Client: The target is bacterial translation initiation factor IF-1: MAKRRSGRAPSRRSADPETRAKREARVGSTKEAALELEGEVVEALPNTMFKIELDNGHEVLGHISGKMRKHYIRILPGDRVTVELSPYDLTRGRITYRYK

The starting minibinder is: SEEARRLLEEIIRELEKFKNEILKNVKSEEDKEIVRGNFLFFKRVTAFLIKKGKLKKGEKILKLVREFNKEKVFTLDAMVDFIVEFFKIIKQ

Structure prediction before any mutation:
């Protein structure tokens, strides 16, 4: 049974970077891989972002991870990827692996 | 499959209730869009699981959202807690 008694109300400005970071840190303290899902890159977007359709049909806006960038991994439409979802905004994520 | 359809419909009704209550407490339009997107994710993943015959996971999801609705704490933090528990169920 998943009981949560979060006594924390949303901050006055929940888009505030500090409040968002606290929420993301709390979720991230669970198992890191638990938020990873697989999908296919549908479209490359400006600012090194990508539209990804997850296997469950959900659409995610993703950016390449820093490690993949350092290894010169290029992401193209049609590529199959693993995406780590944002722990607060499940429509955003980080691409952490590209399948061959 | 009538059982699967009823289960999905019941989960969607509870998810909509939870979403709408959270939206009452959210002021930022950016956060409202995040809430709406997250609840669309919950519905799509749940429908996918039920279509694949994962009815036990569906039942766990229904129980989960009902518990959150019973606690009547309808905040963004409650949504984040729900995200954590939702992922535990789908990744089993």
């Amino acid at each position: 049974m998943a009981k949560r008694r979060s006594g924390r109300a949303p901050s006055r400005r929940s888009a505030d970077p500090e409040t968002r970071a606290k929420r993301e840190a709390r979720v991230g303290s669970t198992k890191e891989a638990a938020l990873e899902l697989e999908g296919e890159v549908v479209e490359a977007l400006p600012n090194t972002m990508f539209k990804i359709e997850l296997d469950n049909g959900h659409e995610v806006l993703g950016h390449i991870s820093g490690k993949m960038r350092k290894h010169y991994i290029r992401i193209l439409p049609g590529d199959r990827v693993t995406v780590e979802l944002s722990p607060y905004d499940l429509t955003r994520g980080r691409i952490t692996y590209r399948y061959k | 499959s009538e059982e699967a359809r009823r289960l999905l419909e019941e989960i969607i009704r509870e998810l909509e209730k939870f979403k709408n209550e959270i939206l009452k407490n959210v002021k930022s339009e950016e956060d409202k869009e995040i809430v709406r997107g997250n609840f669309l994710f919950f519905k799509r993943v749940t429908a996918f699981l039920i279509k694949k015959g994962k009815l036990k996971k569906g039942e766990k999801i229904l129980k989960l959202v009902r518990e959150f609705n019973k606690e009547k704490v309808f905040t963004l933090d409650a949504m984040v807690d729900f995200i954590v528990e939702f992922f535990k169920i789908i990744k089993q």

Consultant: All structures and outcomes here are computed predictions, with no experimental confirmation.

Client: Which way does binding move with the binder changes L40→E and V45→T?

Consultant: Predicted binding improves. On helix 2, V45 rests against the target's N56. Threonine, similar in size, keeps that contact and adds a hydrogen bond, plausibly suiting this polar spot. Position 40 makes no lasting contact either way, though neither change is tested alone. Both enter the parent sequence.

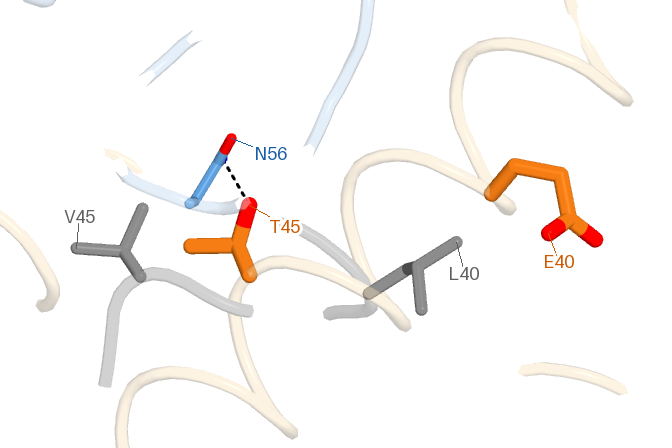
V45→T and L40→E with target N56, showing old side chains in gray, new ones in orange and the target residue in blue. Each close-up shows one of several predicted models, with close polar atoms joined by dashes; a bond that most other predictions lack is treated as absent in the text.

Client: What is the expected effect of F41→L and L76→I?

Consultant: They are expected to diminish binding greatly. F41, on helix 2, nestles among target L37, H58, L85 and L90, whereas the smaller leucine reaches only H58 and L90. I76 gains contact with target R23 and Y88 as the binder shifts, apparently without compensating.

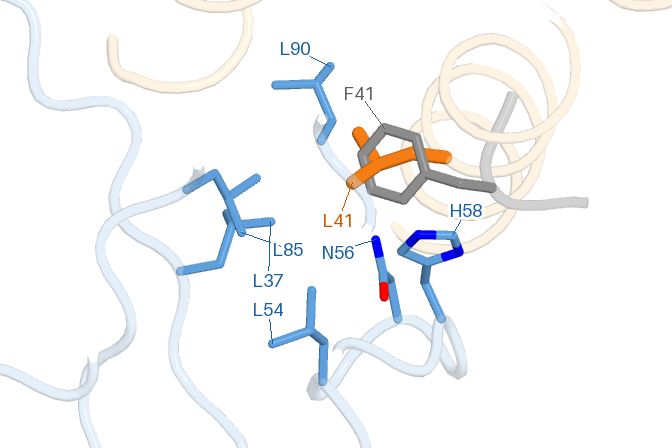
F41→L with target L37, H58, L85 and L90.

Client: Do G37→S and N38→F compromise recognition of the target?

Consultant: Yes, predicted recognition suffers. N38, on helix 2, hydrogen-bonds to the target backbone at Y88 and L90. Phenylalanine still meets L90 but cannot form those bonds, a likely cost. S37 loses glycine's faint contact with target H58 and T91.

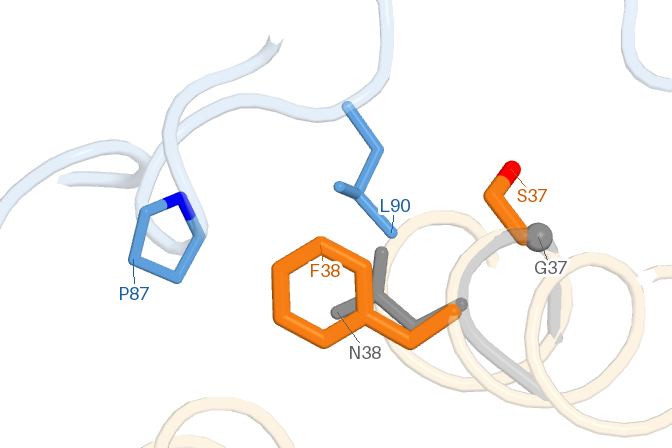
N38→F and G37→S with target P87 and L90, the old binder overlaid on the new pose.

Client: In which direction do T45→D and F48→E take binding?

Consultant: Predicted binding deteriorates sharply. In the parent sequence, T45 bonds to target N56 and F48 lies against target D55 and N56. Two carboxylates near D55 might be repelled, but this candidate cannot be placed reliably, so its contacts are unknown.

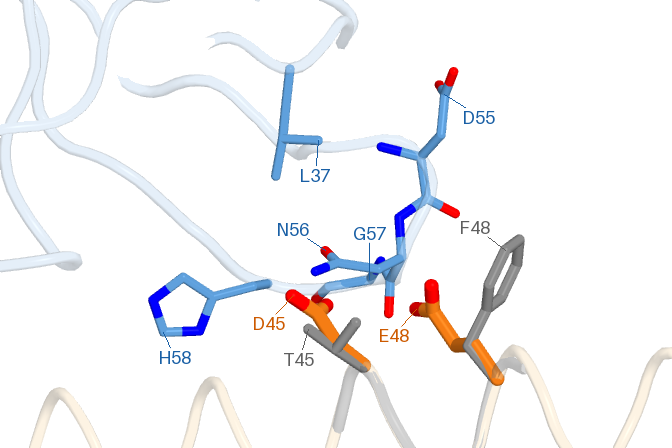
T45→D and F48→E overlaid on the earlier pose, with target D55, N56 and H58.

Client: What should I expect from F48→P and K72→R?

Consultant: Expect diminished binding. Proline only grazes target N56, giving up the ring's broad contact with D55 and N56, and it may also distort helix 2. Loop position 72 has no stable target partner with either residue.

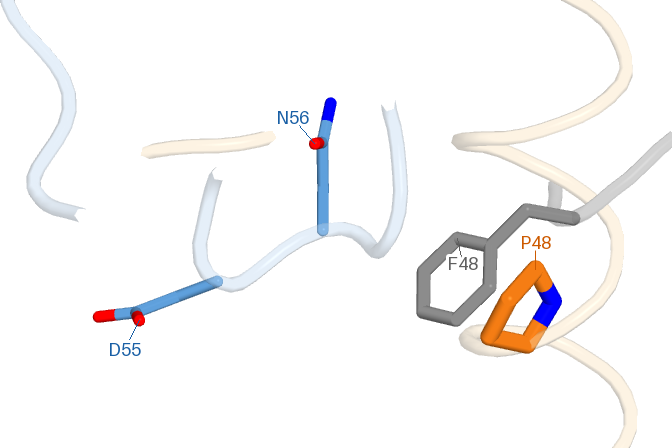
F48→P with target D55 and N56.

Client: Is recognition impaired by N38→D and E71→K?

Consultant: Yes, severely, in the prediction. D38 keeps the backbone bond to target L90, loses the one to Y88 and puts a negative charge near target D89, which probably repels it. On helix 3, K71 loses a backbone hydrogen bond with target R12.

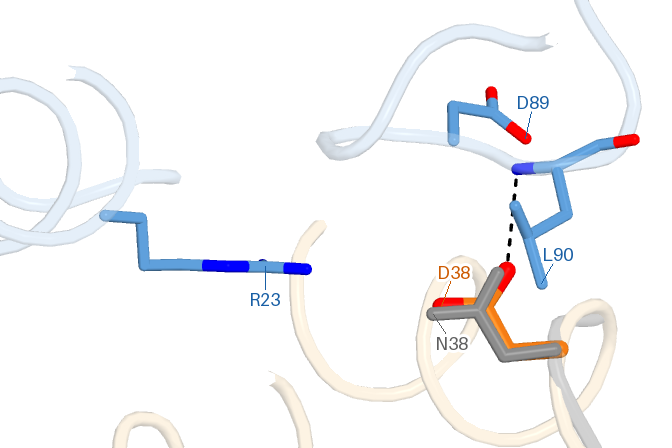
N38→D with target R23, D89 and L90, the old binder overlaid on the new pose.

Client: Does binding go up or down with S28→K and R44→K?

Consultant: Predicted binding goes up. R44, on helix 2, leans on target H58, while lysine only brushes N56, G57 and H58. Loop position 28 has no steady partner before or after. The binder shifts, but these contacts do not explain the gain. Both changes join the parent sequence.

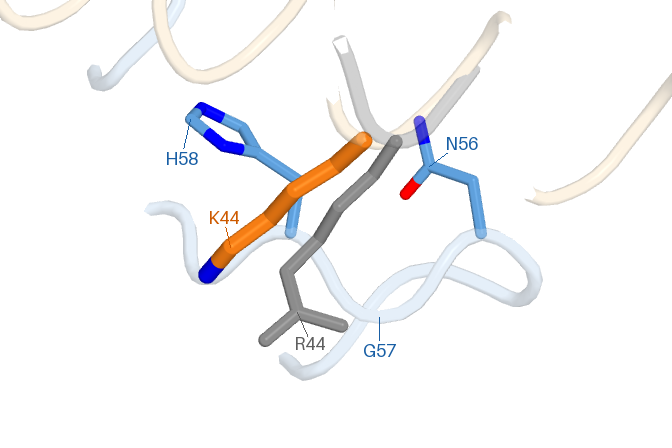
R44→K with target N56, G57 and H58.

Client: How are D31→Y and F87→L expected to affect binding?

Consultant: They are expected to weaken it greatly. Y31 loses aspartate's hydrogen bond to target Y88. On helix 4, F87 spans target L35 and L37, while leucine reaches only L35, suggesting it covers this hydrophobic strand less well. The binder's F41 also slips off L37.

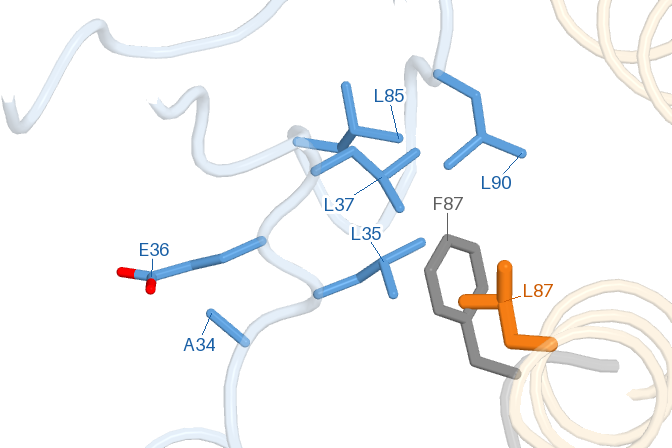
F87→L with target L35, L37, L85 and L90.

Client: Does F87→L compromise recognition when paired with G37→N?

Consultant: Yes, modelled recognition is poorer. L87 again misses target L37, although N37 gains contact with target T91. The shared change casts suspicion on leucine, and the smaller drop suggests that its companion matters too.

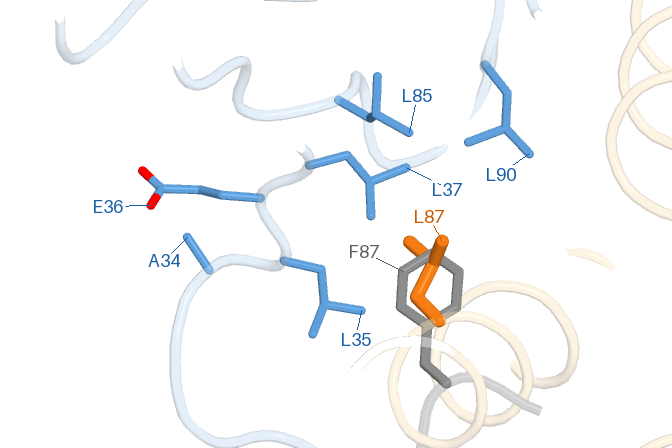
F87→L with target A34, L35 and L37.

Client: Which way does binding go with N38→M and F87→I?

Consultant: Steeply downward, by prediction. Methionine touches target Y88 but forfeits both of asparagine's backbone bonds. Isoleucine, like leucine, holds target L35 and loses L37. Hydrophobic character alone seems insufficient at these positions.

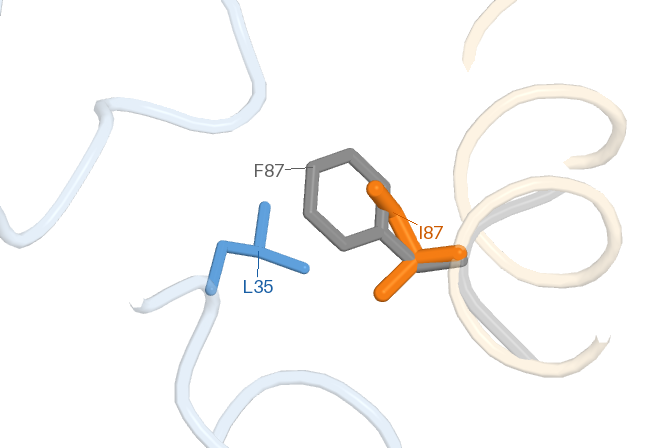
F87→I with target L35, the old binder overlaid on the new pose.

Client: What effect should K44→T and K88→D have?

Consultant: They are expected to diminish binding. T44 settles against target G57 and H58, which lysine only skims, and D88 on helix 4 gains a glancing contact with target R26. Those contacts offer no clear reason for the decline.

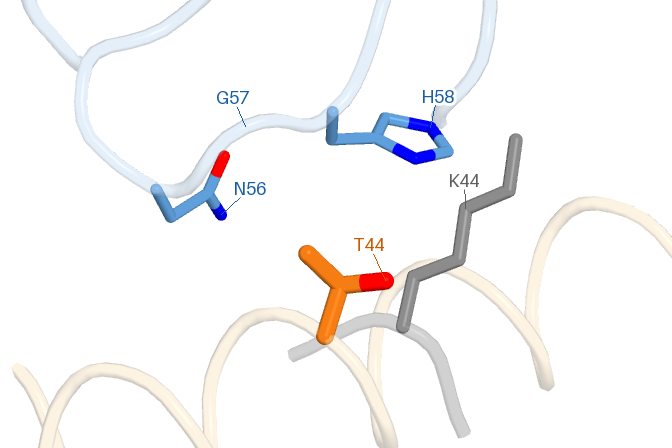
K44→T with target N56, G57 and H58.

Client: Does recognition suffer with N38→I and V84→Y?

Consultant: Yes, it is predicted to suffer badly. V84 hardly reaches target V27, while the larger tyrosine lies against A34 and L35. Isoleucine at 38 still meets target L90 but has no amide to bond with the backbone, a loss that may outweigh the added packing.

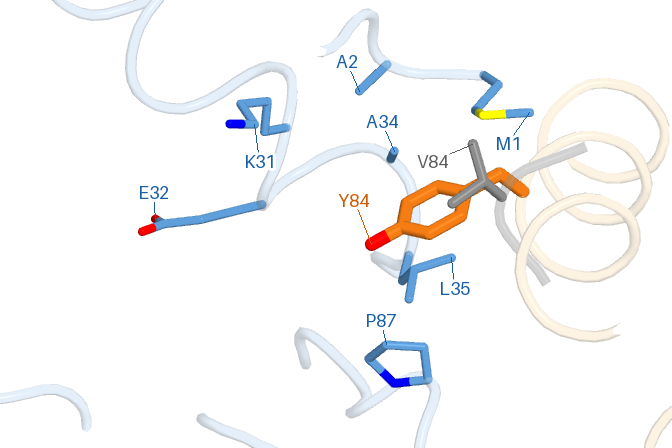
V84→Y with target E32, A34, L35 and P87.

Client: What direction does binding take with F41→G and L76→F?

Consultant: Computed binding deteriorates greatly. Glycine removes the ring that sits among target L37, H58, L85 and L90, and may loosen helix 2. Position 76, previously against target A15, grows bulkier. No dependable pose emerges, so any explanation is tentative.

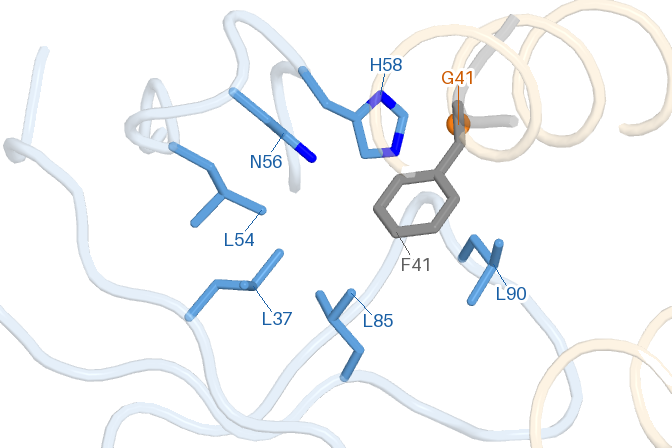
F41→G with target L37, H58, L85 and L90.

Client: What is the expectation for G37→N and F41→M?

Consultant: Much weaker binding is expected. N37 again meets target T91, while methionine keeps target H58 and L90 but misses L37 and L85. Leucine at 41 shows the same gap, suggesting that this patch needs a broad aromatic ring.

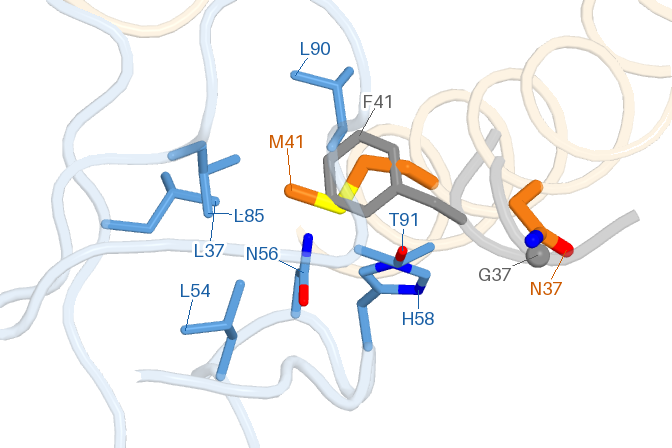
F41→M and G37→N with target L37, H58, L85, L90 and T91.

Client: Do F48→N and T75→E impair recognition?

Consultant: Yes, predicted recognition falls sharply. N48 trades the ring's packing against target D55 and N56 for a hydrogen bond to the N56 backbone, apparently a poor exchange. Loop position 75 forms no persistent contact either way, though its new charge could contribute.

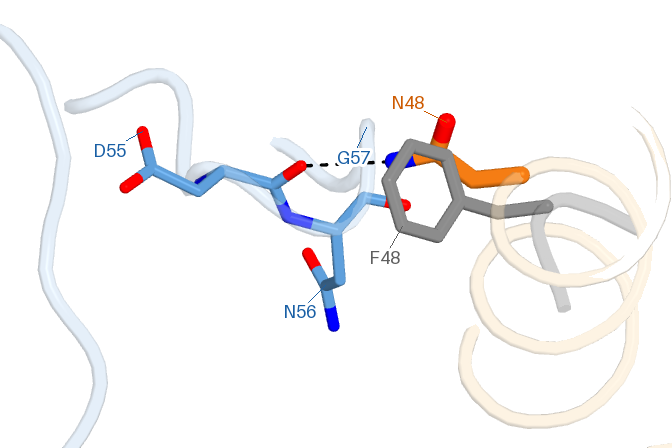
F48→N with target D55, N56 and G57.

Client: Does binding rise or fall with F48→K and M79→F?

Consultant: Predicted binding falls a long way. Lysine might seem a match for target D55, but it removes the ring lying there, while F79 puts a rigid ring where flexible methionine meets target Y88. With no trustworthy placement for this candidate, the cause remains uncertain.

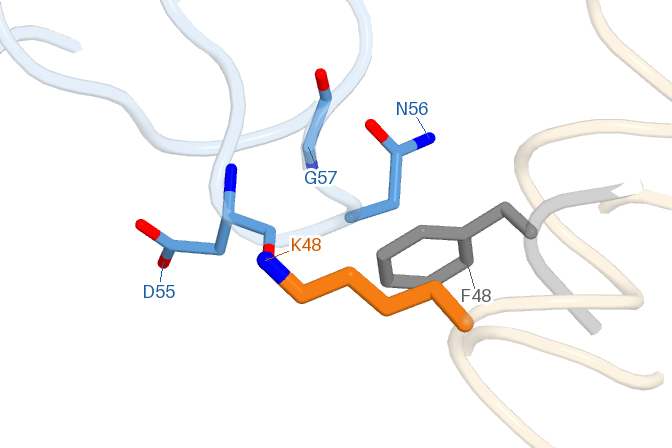
F48→K with target D55, N56 and G57.

Client: What are F42→Y and K88→R expected to do?

Consultant: They are expected to reduce binding. Either ring at 42, on helix 2, touches target L90, and neither residue at 88 holds a steady contact. The binder shifts, but the contacts leave the loss unexplained.

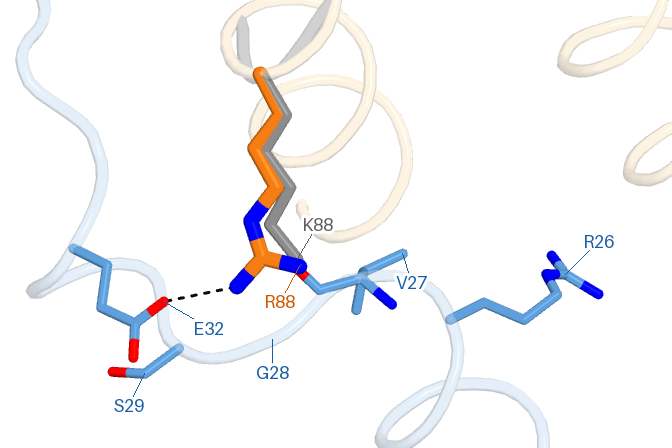
K88→R with target R26, V27 and E32, the old binder overlaid on the new pose.

Client: Do V73→I and I83→T compromise recognition?

Consultant: No, predicted recognition improves. On helix 4, the smaller T83 keeps isoleucine's contact with target L90 and adds P87, while loop residue I73 just reaches target R23. The binder resettles, bringing V84 against target A33 and P87, and F87 against target A34. That packing may outweigh the hydrogen bonds that D31 and N38 lose with target Y88. Neither change earns sole credit, and both enter the parent sequence.

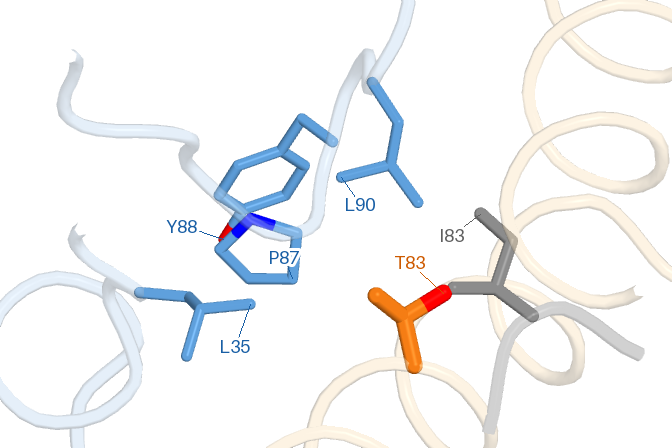
I83→T with target L35, P87, Y88 and L90.

Client: Which way do K17→E and K63→E move binding?

Consultant: Predicted binding stays about the same. These positions, on helices 1 and 3, have no lasting target contact with either charge, which probably explains the indifference. Neither change is kept.

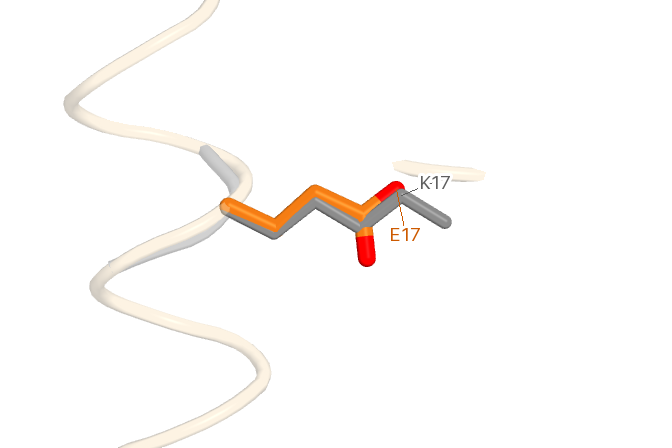
K17→E, the old binder overlaid on the new pose, with no target residue close enough to draw.

Client: Which design comes out best overall?

Consultant: The candidate carrying S28→K, L40→E, R44→K, V45→T, V73→I and I83→T has a confidently modelled interface and is predicted to bind far better than the start. Its sequence is: SEEARRLLEEIIRELEKFKNEILKNVKKEEDKEIVRGNFEFFKKTTAFLIKKGKLKKGEKILKLVREFNKEKIFTLDAMVDFTVEFFKIIKQ

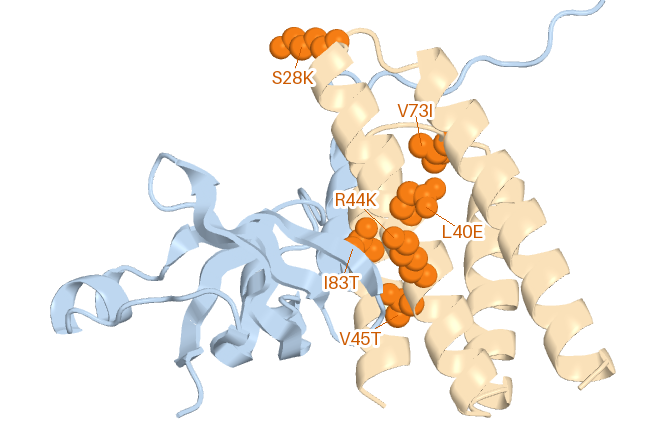
The final complex, with the target pale blue, the binder pale orange and side chains that differ from the start as orange spheres.

Client: What does this target want from a binder?

Consultant: The predictions favor phenylalanines on helices 2 and 4: F41 among target L37, H58, L85 and L90, F42 against L90, F48 over D55 and N56, and F87 across A33 to L35, L85 to P87 and L90. They also favor compact, neutral polar residues: N38 bonding to the target's L90 backbone, T45 bonding to target N56, and T83 fitting against target P87 and L90. Lysine at 44, beside target H58, is preferred for unclear reasons.

Because the changes come in pairs, these preferences are inferences. The predictions argue against replacing the rings at binder positions 41, 48 and 87 with nonaromatic side chains, making 38 hydrophobic, or placing acidic residues beside the target's D55 or D89.